Antibody Fv variants against a Burkholderiaceae phage portal protein

Target sequence, possibly a single domain of the portal protein: MSAHAYIQWADVPQQLIDTSRQHVDEITEAQIVAFDGCPISGQLFQGSAEYVPHPADIKSLQVEYSFPRAVELRHALVDWFWYHGIHFMVVM

Starting Fv: VH: QVQLVQSGAEVKKPGASVKVSCKASGYTFTDRILHWVRQAPGQGLEWMGRISKTSDVVKYAPRLQDRVTMTRDTSTSTVYMELSSLRSEDTAVYYCARLSMVEPAYWGQGTTVTVSS VL: DVVMTQSPLSLPVTLGQPASISCKSSQSVPEFMGNSLLNWFQQRPGQSPRRLIYWGSKLESGVPDRFSGSGSGTDFTLKISRVEAEDVGVYYCMQLGPESSTFGQGTRLEIK

Computed backbone of the complex, before any changes:
């Protein structure tokens, strides 16, 4: 699956940021974030033109999700974004 | 601009030890995972190990774990690799490398260690 | 102990023609968030290695797009769509594992 979903850190409600759990993967150095109630973890990163829906966001923090193949997880992820009013973009 | 600058060439006798340094600069946080990789003359790359700050975890290649020690000096942003009980087959170029999966990879310039009687 | 086996070990190629290098792992290469922890490196004569591909298929910044990586599990491939003179060198795959990492033995690419 090559589809990814992207959200802006700035669009995440502060309550979810405050209770988020973050760690750095010891092998890849990827920064991983888990939000309360979100069905999967995402990768926190500094955005670039390749992964940013808006060019003005090149230096913005974003969270990338591997868009789930399993329909239940995919729906749960999108429902979580919608429930919290988080704008997201899917890139194939 | 990330830079990895290694200590100079070494000539050692069999049975001695060698300690190679790798000084990192140009990061917001200089305490990233560093790998050590060596290459004997005319041979391929051999992974020796890695050292991480966040867990203070060091992992060594099984072939070398009895003879290699990697340490970090955070005050100077320097990582060290020490190889003991040197043999002629330890003659190689020794590289430190940052092989991040989230940023570009960087390699030191290499340190030649020659083990001869 | 994960063993990475490359083939061919020697690859003479005509300028402008494609090249393909295989890397096979004795165990499934670890994945992180759906992507393989598999790198490809190029070492030109007399130089330090440089990374071409990471995450199995992602192109490093500054690497020409004639290079591509593919594969999953135990079988990985590096392709060069049109070989140029500057591509001469030795190519290595590398897996990153939780206890150790390993390189393939290398593939020497030469212009015939």
């Amino acid at each position: 699956m090559s589809a990814h979903a992207y959200i802006q850190w700035a669009d995440v409600p502060q309550q979810l940021i405050d209770t988020s759990r973050q760690h750095v993967d010891e092998i890849t150095e990827a920064q991983i974030v888990a939000f309360d109630g979100c069905p999967i973890s995402g990768q926190l990163f500094q955005g670039s033109a390749e992964y940013v829906p808006h060019p003005a966001d090149i230096k913005s923090l974003q969270v990338e999700y591997s868009f789930p193949r399993a329909v239940e997880l995919r729906h749960a992820l999108v429902d979580w974004f919608w429930y919290h009013g988080i704008h997201f973009m899917v890139v194939m | 601009q990330v830079q990895l600058v290694q200590s100079g060439a070494e000539v050692k006798k069999p049975g001695a030890s060698v300690k190679v340094s790798c000084k990192a600069s140009g990061y917001t946080f200089t305490d990233r995972i560093l790998h050590w990789v060596r290459q004997a003359p005319g041979q391929g790359l051999e992974w020796m190990g890695r050292i991480s700050k966040t867990s203070d975890v060091v992992k060594y290649a099984p072939r070398l774990q009895d003879r290699v020690t990697m340490t970090r000096d955070t005050s100077t942003s320097t990582v060290y690799m020490e190889l003991s009980s040197l043999r002629s087959e330890d003659t190689a170029v020794y590289y430190c490398a940052r092989l991040s999966m989230v940023e570009p990879a960087y390699w030191g310039q290499g340190t030649t260690v020659t083990v001869s009687s | 102990d994960v063993v990475m086996t490359q083939s061919p070990l020697s690859l003479p190629v005509t300028l402008g023609q494609p090249a393909s290098i295989s890397c096979k792992s004795s165990q499934s290469v670890p994945e992180f968030m759906g992507n393989s922890l598999l790198n490809w490196f190029q070492q030109r004569p007399g130089q330090s290695p440089r990374r071409l591909i990471y995450w199995g298929s992602k192109l490093e910044s500054g690497v020409p797009d004639r290079f591509s990586g593919s594969g999953s599990g135990t079988d990985f491939t590096l392709k060069i769509s049109r070989v140029e003179a500057e591509d001469v060198g030795v190519y290595y795959c590398m897996q990153l594992g939780p206890e150790s990492s390993t390189f393939g033995q290398g593939t020497r690419l030469e212009i015939k």

The site centred on a target loop, Glu26 to Thr28, flanked by strand residues Asp25, Glu29, Ala30 and Ile32. Both antibody chains met this loop, and CDR-L1 also reached target Gly42, Gln43 and Ser66. Numbering is sequential along each chain. All structures and binding outcomes were computed, and none was tested experimentally. "The parent" means the best design at the time.

Heavy-chain V102Y + light-chain P98F lowered predicted affinity. The valine had rested against target Glu29 and Ala30, and the proline against Ile27. The mutant could not be placed reliably, so crowding by the aromatic rings was only a possibility.

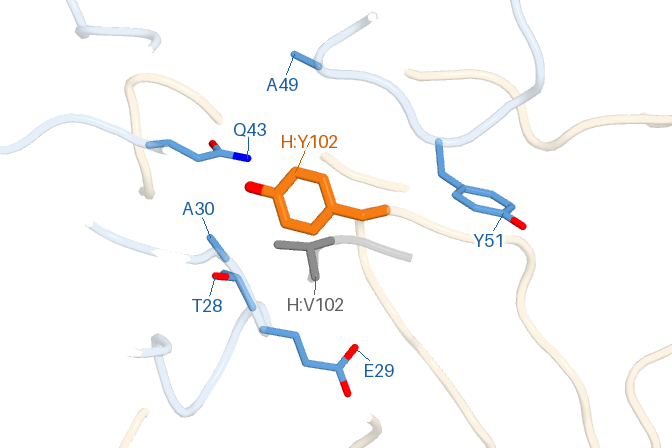
Heavy-chain V102Y near target Thr28, Glu29 and Ala30, with the old side chain gray, the new one orange and the target blue. Each close-up shows one of several predicted models, with close polar atoms joined by dashes; the text goes by what most predictions agree on, which may be fewer bonds.

The heavy-chain I33Y + V57D mutant looked like a worse binder than the parent in the model. Heavy-chain Ile33 had lain against target Glu26, Ile27 and Glu29, while Val57 grazed Glu26. No dependable pose emerged; tyrosine may have been too bulky, or aspartate repelled by Glu26.

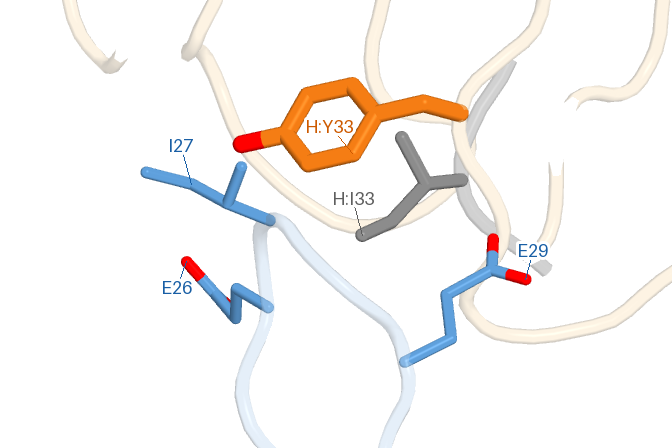
Heavy-chain I33Y beside target Glu26, Ile27 and Glu29.

Heavy-chain V57H + S100R was predicted to bind less avidly than the parent. The serine had hydrogen-bonded to target Glu29. Arginine could in principle pair with that carboxylate, but it needs far more room, and the mutant's placement was uncertain.

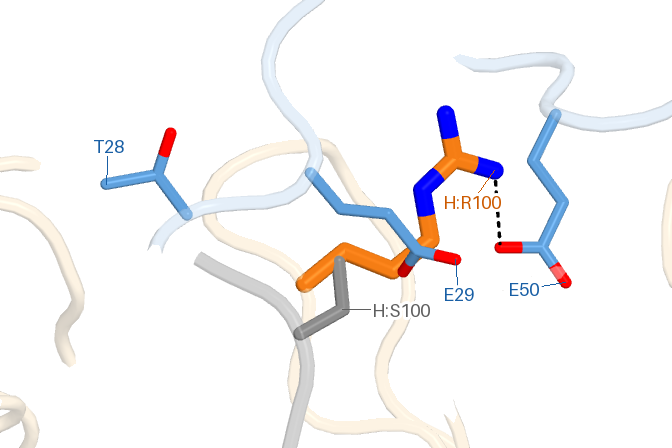
Heavy-chain S100R with target Thr28, Glu29 and Glu50.

Given heavy-chain I33V + light-chain M33L, the mutant was expected to roughly equal the parent, which was retained. Valine kept the packing and backbone hydrogen bond at target Glu29 but lost Glu26 and Ile27. Leucine kept target Gln43 but lost Gly42 and the bond to Ser66. The lost contacts apparently mattered little here.

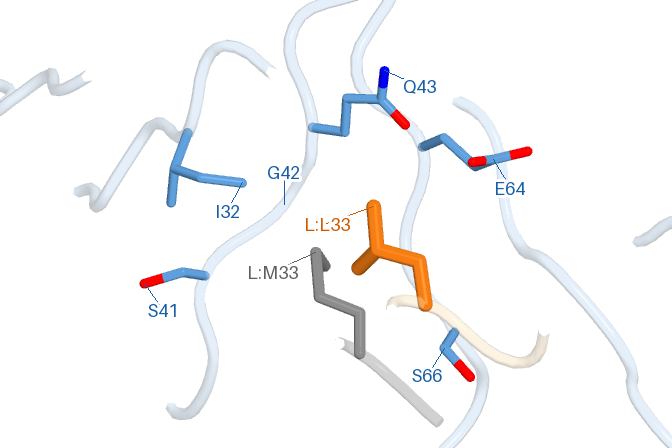
Light-chain M33L among target Gly42, Gln43 and Ser66.

The Fv carrying heavy-chain R32Y + light-chain G97E underperformed the parent in predicted binding. The arginine had leaned on target Glu29, and the glycine had skimmed Ile27. A more negative binder may have suited this acidic stretch poorly, though no trustworthy pose showed it.

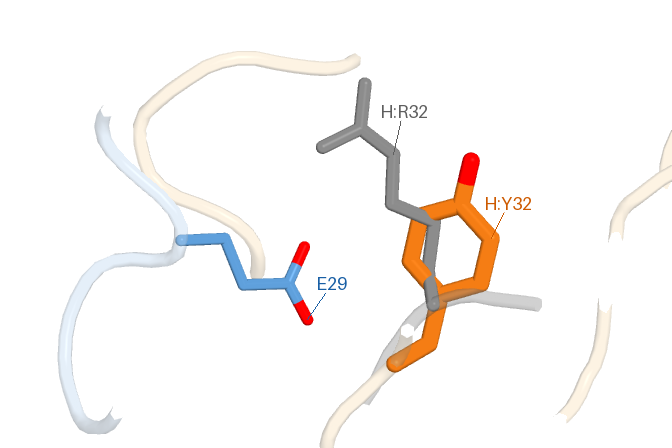
Heavy-chain R32Y next to target Glu29.

Heavy-chain V57H + M101T made the modelled Fv stick less tightly. The valine had only brushed target Glu26, whereas the methionine had packed against Thr28 and shared a main-chain hydrogen bond with it. Branched threonine might have disturbed that fit, but the pose was unresolved and histidine could also have been responsible.

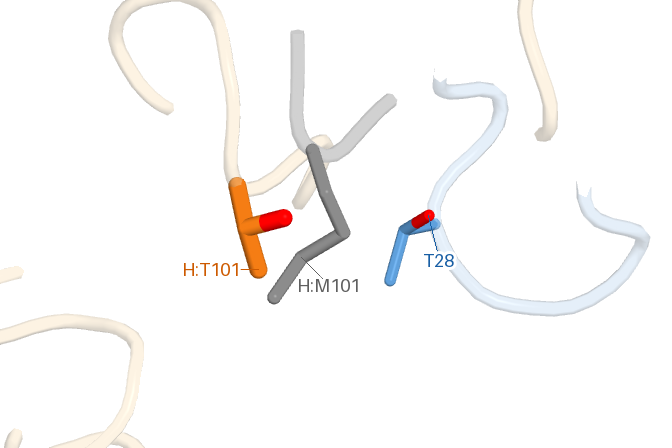
Heavy-chain M101T beside target Thr28.

As a result of heavy-chain V102Y + light-chain F32Y, predicted affinity fell. The phenylalanine had touched target Asp25, Thr28, Ala30 and Ile32, and the valine Glu29 and Ala30. Both V102Y mutants lacked a reliable pose, suggesting limited room there, although neither isolated that edit.

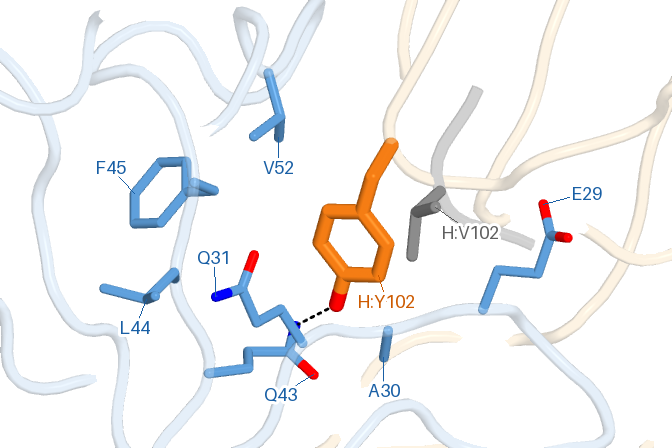
Heavy-chain V102Y with target Glu29, Ala30 and Gln43.

The light-chain G34D + N35R mutant looked like a far better binder in the prediction and became the parent. Neither original residue had held a steady contact. Aspartate now hydrogen-bonded to target Ser66 and, through its backbone, Ser2. Arginine lay against target His4 and formed a salt bridge with Glu64. Neighbouring light-chain Met33 traded target Gln43 for Glu64, Tyr65 and a backbone bond to His4. Together the edits appeared to anchor CDR-L1 on a second, polar patch.

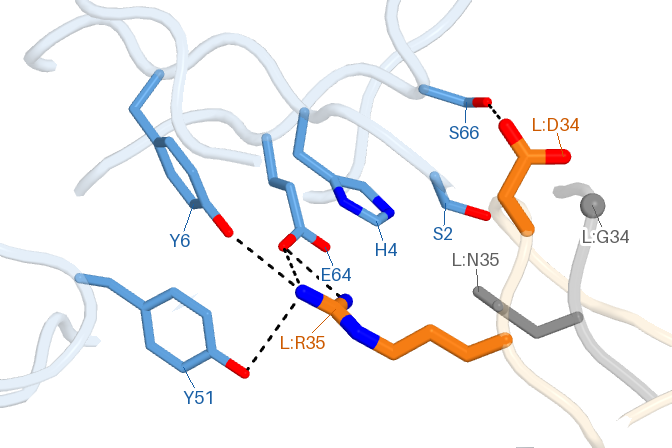
Light-chain G34D + N35R facing target Ser2, His4, Glu64 and Ser66.

Heavy-chain R32K + light-chain K58Q was predicted to bind more avidly and was carried forward. The arginine had formed a salt bridge with target Glu29 in the parent, yet lysine scarcely reached it. Light-chain position 58 made no stable contact before or after, so the contacts did not explain the gain.

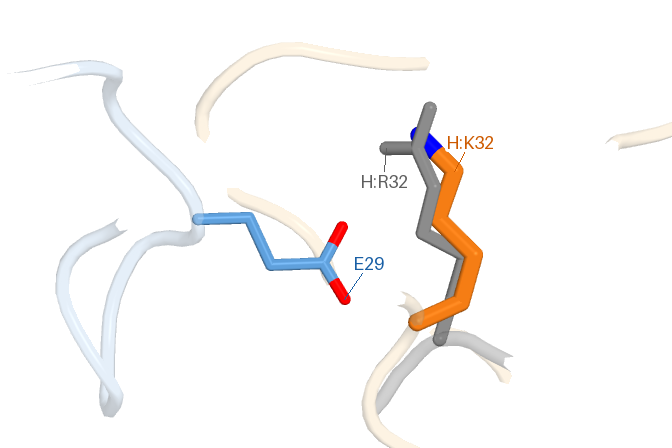
Heavy-chain R32K near target Glu29.

With heavy-chain K32L + light-chain D34N, binding was expected to fall short of the parent's. Leucine grazed target Glu29 as lysine had, and asparagine preserved the Ser2 and Ser66 contacts. Heavy-chain Arg98 and Ser100 even gained packing against target Glu29. Each edit removed a charge, so longer-range electrostatics may have contributed.

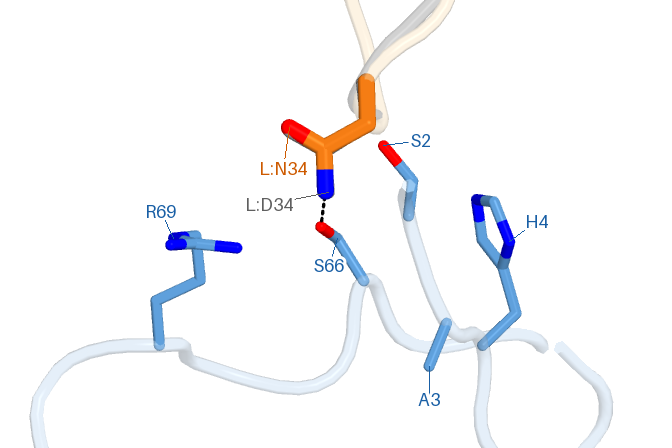
Light-chain D34N with target Ser2, His4 and Ser66.

The mutant bearing heavy-chain I33R + S100K greatly underperformed the parent in computed binding and had no credible pose. Both original residues had hydrogen-bonded to target Glu29, the isoleucine through its backbone while also packing along the loop. Long cationic side chains probably fitted poorly, despite the acidic surface.

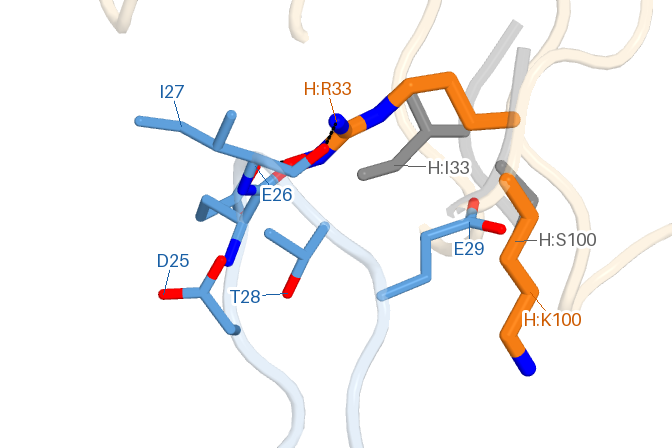
Heavy-chain I33R + S100K along target Asp25 to Glu29.

Put simply, light-chain G97V + P98M made the modelled Fv stick far less tightly. Valine skimmed target Ile27 and methionine packed against it, like their predecessors, while light-chain Met33 lost target Glu64. These small changes hardly explained the drop; glycine or proline may have been shaping CDR-L3.

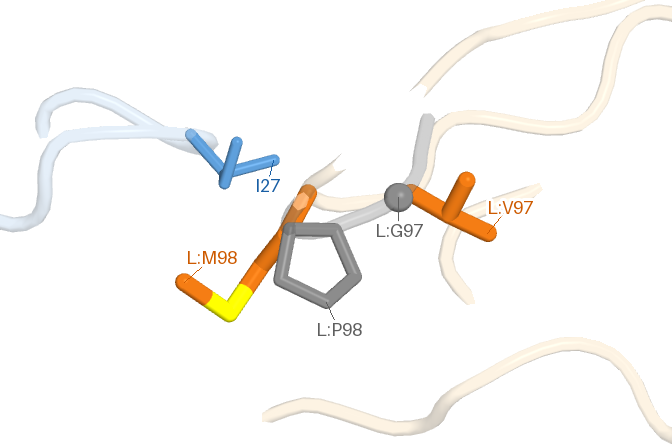
Light-chain G97V + P98M beside target Ile27.

Heavy-chain R98N + light-chain P98N reduced predicted affinity. The arginine's salt bridge to target Glu29 gave way to a glancing contact, whereas the light-chain asparagine still met Ile27. Loss of the charge pair was a plausible cause, though loss of proline's rigidity could not be excluded.

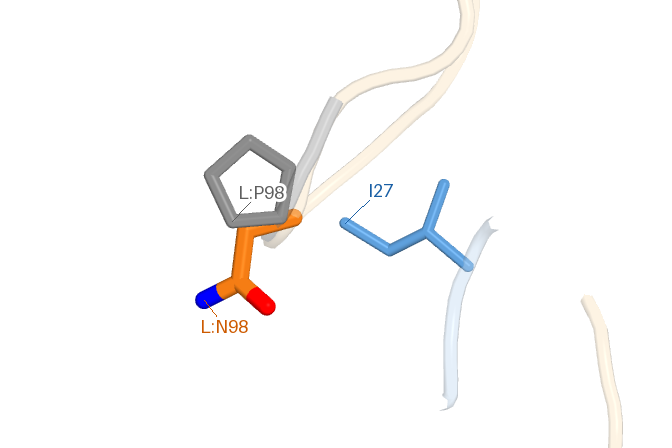
Light-chain P98N next to target Ile27.

The light-chain R35Y + L96R mutant looked like a far worse binder in the model. Tyrosine stayed against target His4 but could not replace the Glu64 salt bridge. At light-chain position 96, hydrophobic packing against target Ile27 became a hydrogen bond to its backbone. Either exchange could have been costly.

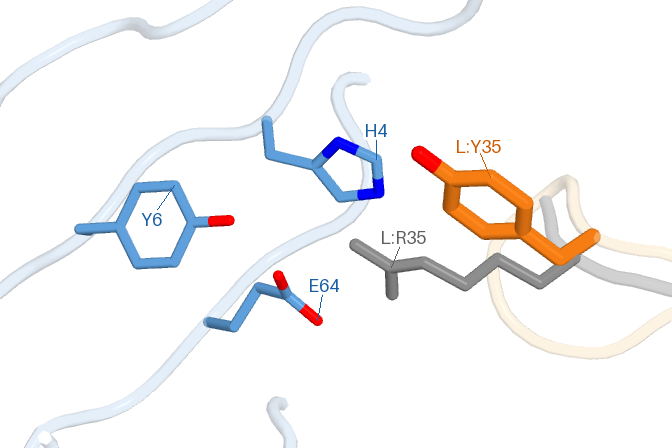
Light-chain R35Y with target His4, Tyr6 and Glu64.

Heavy-chain T54S + V102L was predicted to bind less avidly. Heavy-chain position 54 had no lasting contact either way, and leucine kept valine's contacts with target Glu29 and Ala30. However, heavy-chain Met101 lost its main-chain bond to target Thr28, perhaps because its larger neighbour displaced CDR-H3.

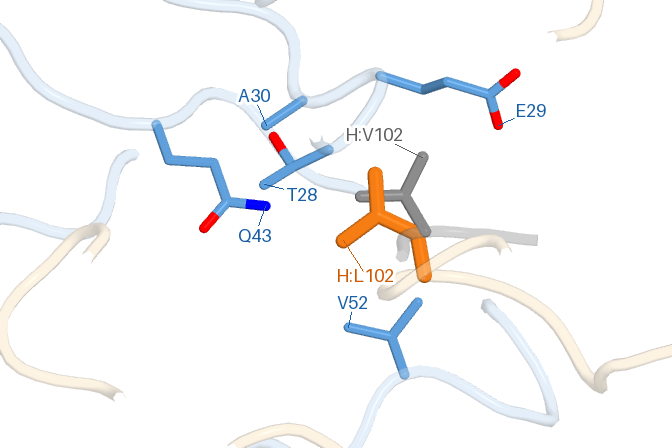
Heavy-chain V102L near target Thr28, Glu29 and Ala30.

Given heavy-chain R98F + light-chain L96V, binding was expected to fall far short of the parent's. Phenylalanine gave up the salt bridge to target Glu29, and the shorter valine hardly reached Ile27. Light-chain Met33 also left target Glu64 and Tyr65, so both charge pairing and packing seemed to suffer.

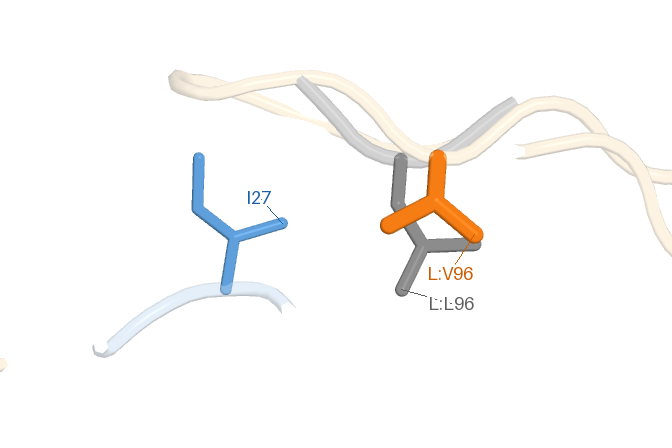
Light-chain L96V beside target Ile27.

The Fv carrying light-chain F32Q + L37Y outperformed the parent in predicted binding and replaced it. Of phenylalanine's contacts, glutamine kept only target Ile32. Leucine had touched just target Thr28, but tyrosine covered Asp25, Ile27 and Thr28 and hydrogen-bonded to Asp25, possibly using space the phenylalanine had vacated. The pose shifted, and heavy-chain Ser100 gained a bond to the target Thr28 backbone. Light-chain Met33 exchanged target His4, Glu64 and Tyr65 for Ile32 and Ser41.

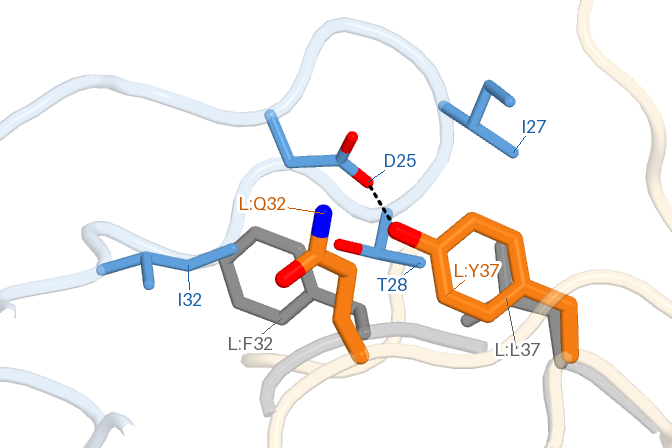
Light-chain F32Q + L37Y with target Asp25, Ile27, Thr28 and Ile32, the old binder overlaid on the new pose.

Heavy-chain R50F + light-chain R35Y made the modelled Fv stick far less tightly. Phenylalanine lost arginine's faint contacts with target Glu26 and Ile27. Light-chain Arg35 had combined a salt bridge to target Glu64 with hydrogen bonds to Gln43, Ser66 and the Glu64 backbone. Tyrosine bonded to His4 and Glu64 and touched Ser66, but lacked the charge. Both R35Y mutants thus suggested that this arginine mattered, although each carried another edit.

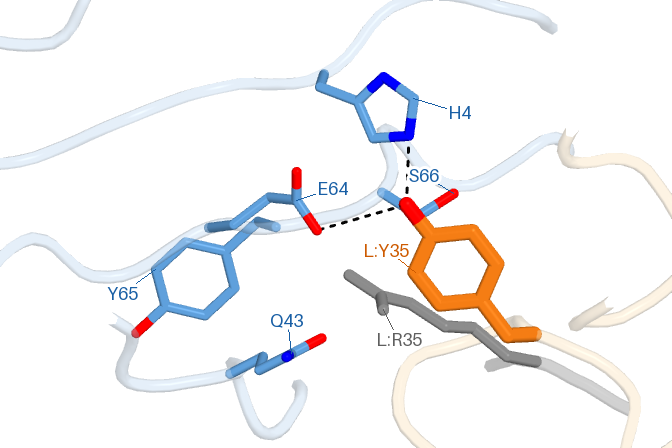
Light-chain R35Y among target His4, Gln43, Glu64 and Ser66.

The best design overall combined heavy-chain R32K with light-chain F32Q + G34D + N35R + L37Y + K58Q and was predicted to bind far better than the start, with a confidently modelled interface. Its sequence was: VH: QVQLVQSGAEVKKPGASVKVSCKASGYTFTDKILHWVRQAPGQGLEWMGRISKTSDVVKYAPRLQDRVTMTRDTSTSTVYMELSSLRSEDTAVYYCARLSMVEPAYWGQGTTVTVSS VL: DVVMTQSPLSLPVTLGQPASISCKSSQSVPEQMDRSYLNWFQQRPGQSPRRLIYWGSQLESGVPDRFSGSGSGTDFTLKISRVEAEDVGVYYCMQLGPESSTFGQGTRLEIK

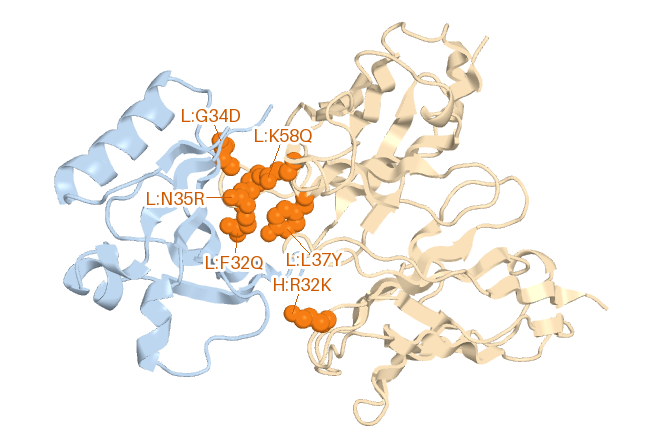
The whole final complex, with the target pale blue, the binder pale orange and side chains that differ from the start as orange spheres.

The predictions favored a binder that held two patches. Around target Asp25 to Ala30, they favored heavy-chain Arg98 for a salt bridge and small Ser100 for a hydrogen bond, both to target Glu29. Heavy-chain Met101 supplied a main-chain bond to target Thr28, and compact aliphatic residues suited heavy-chain positions 33 and 102. Nonpolar light-chain Leu96 and Pro98 covered target Ile27, and light-chain Trp55 covered Thr28 and Ala30. Light-chain Tyr37, introduced with Gln32, offered target Asp25 both a ring and a hydrogen bond.

On the second patch, the predictions favored light-chain Arg35, introduced with Asp34, for charge pairing and hydrogen bonds around target Gln43, Glu64 and Ser66. In the final pose, polar light-chain Ser57 and Gln58 also bonded to target Ser2 and His4. Judging from paired edits, the things to avoid were larger side chains at heavy-chain positions 33, 100 and 102, changes to light-chain positions 96 to 98, and removal of heavy-chain Arg98 or light-chain Arg35.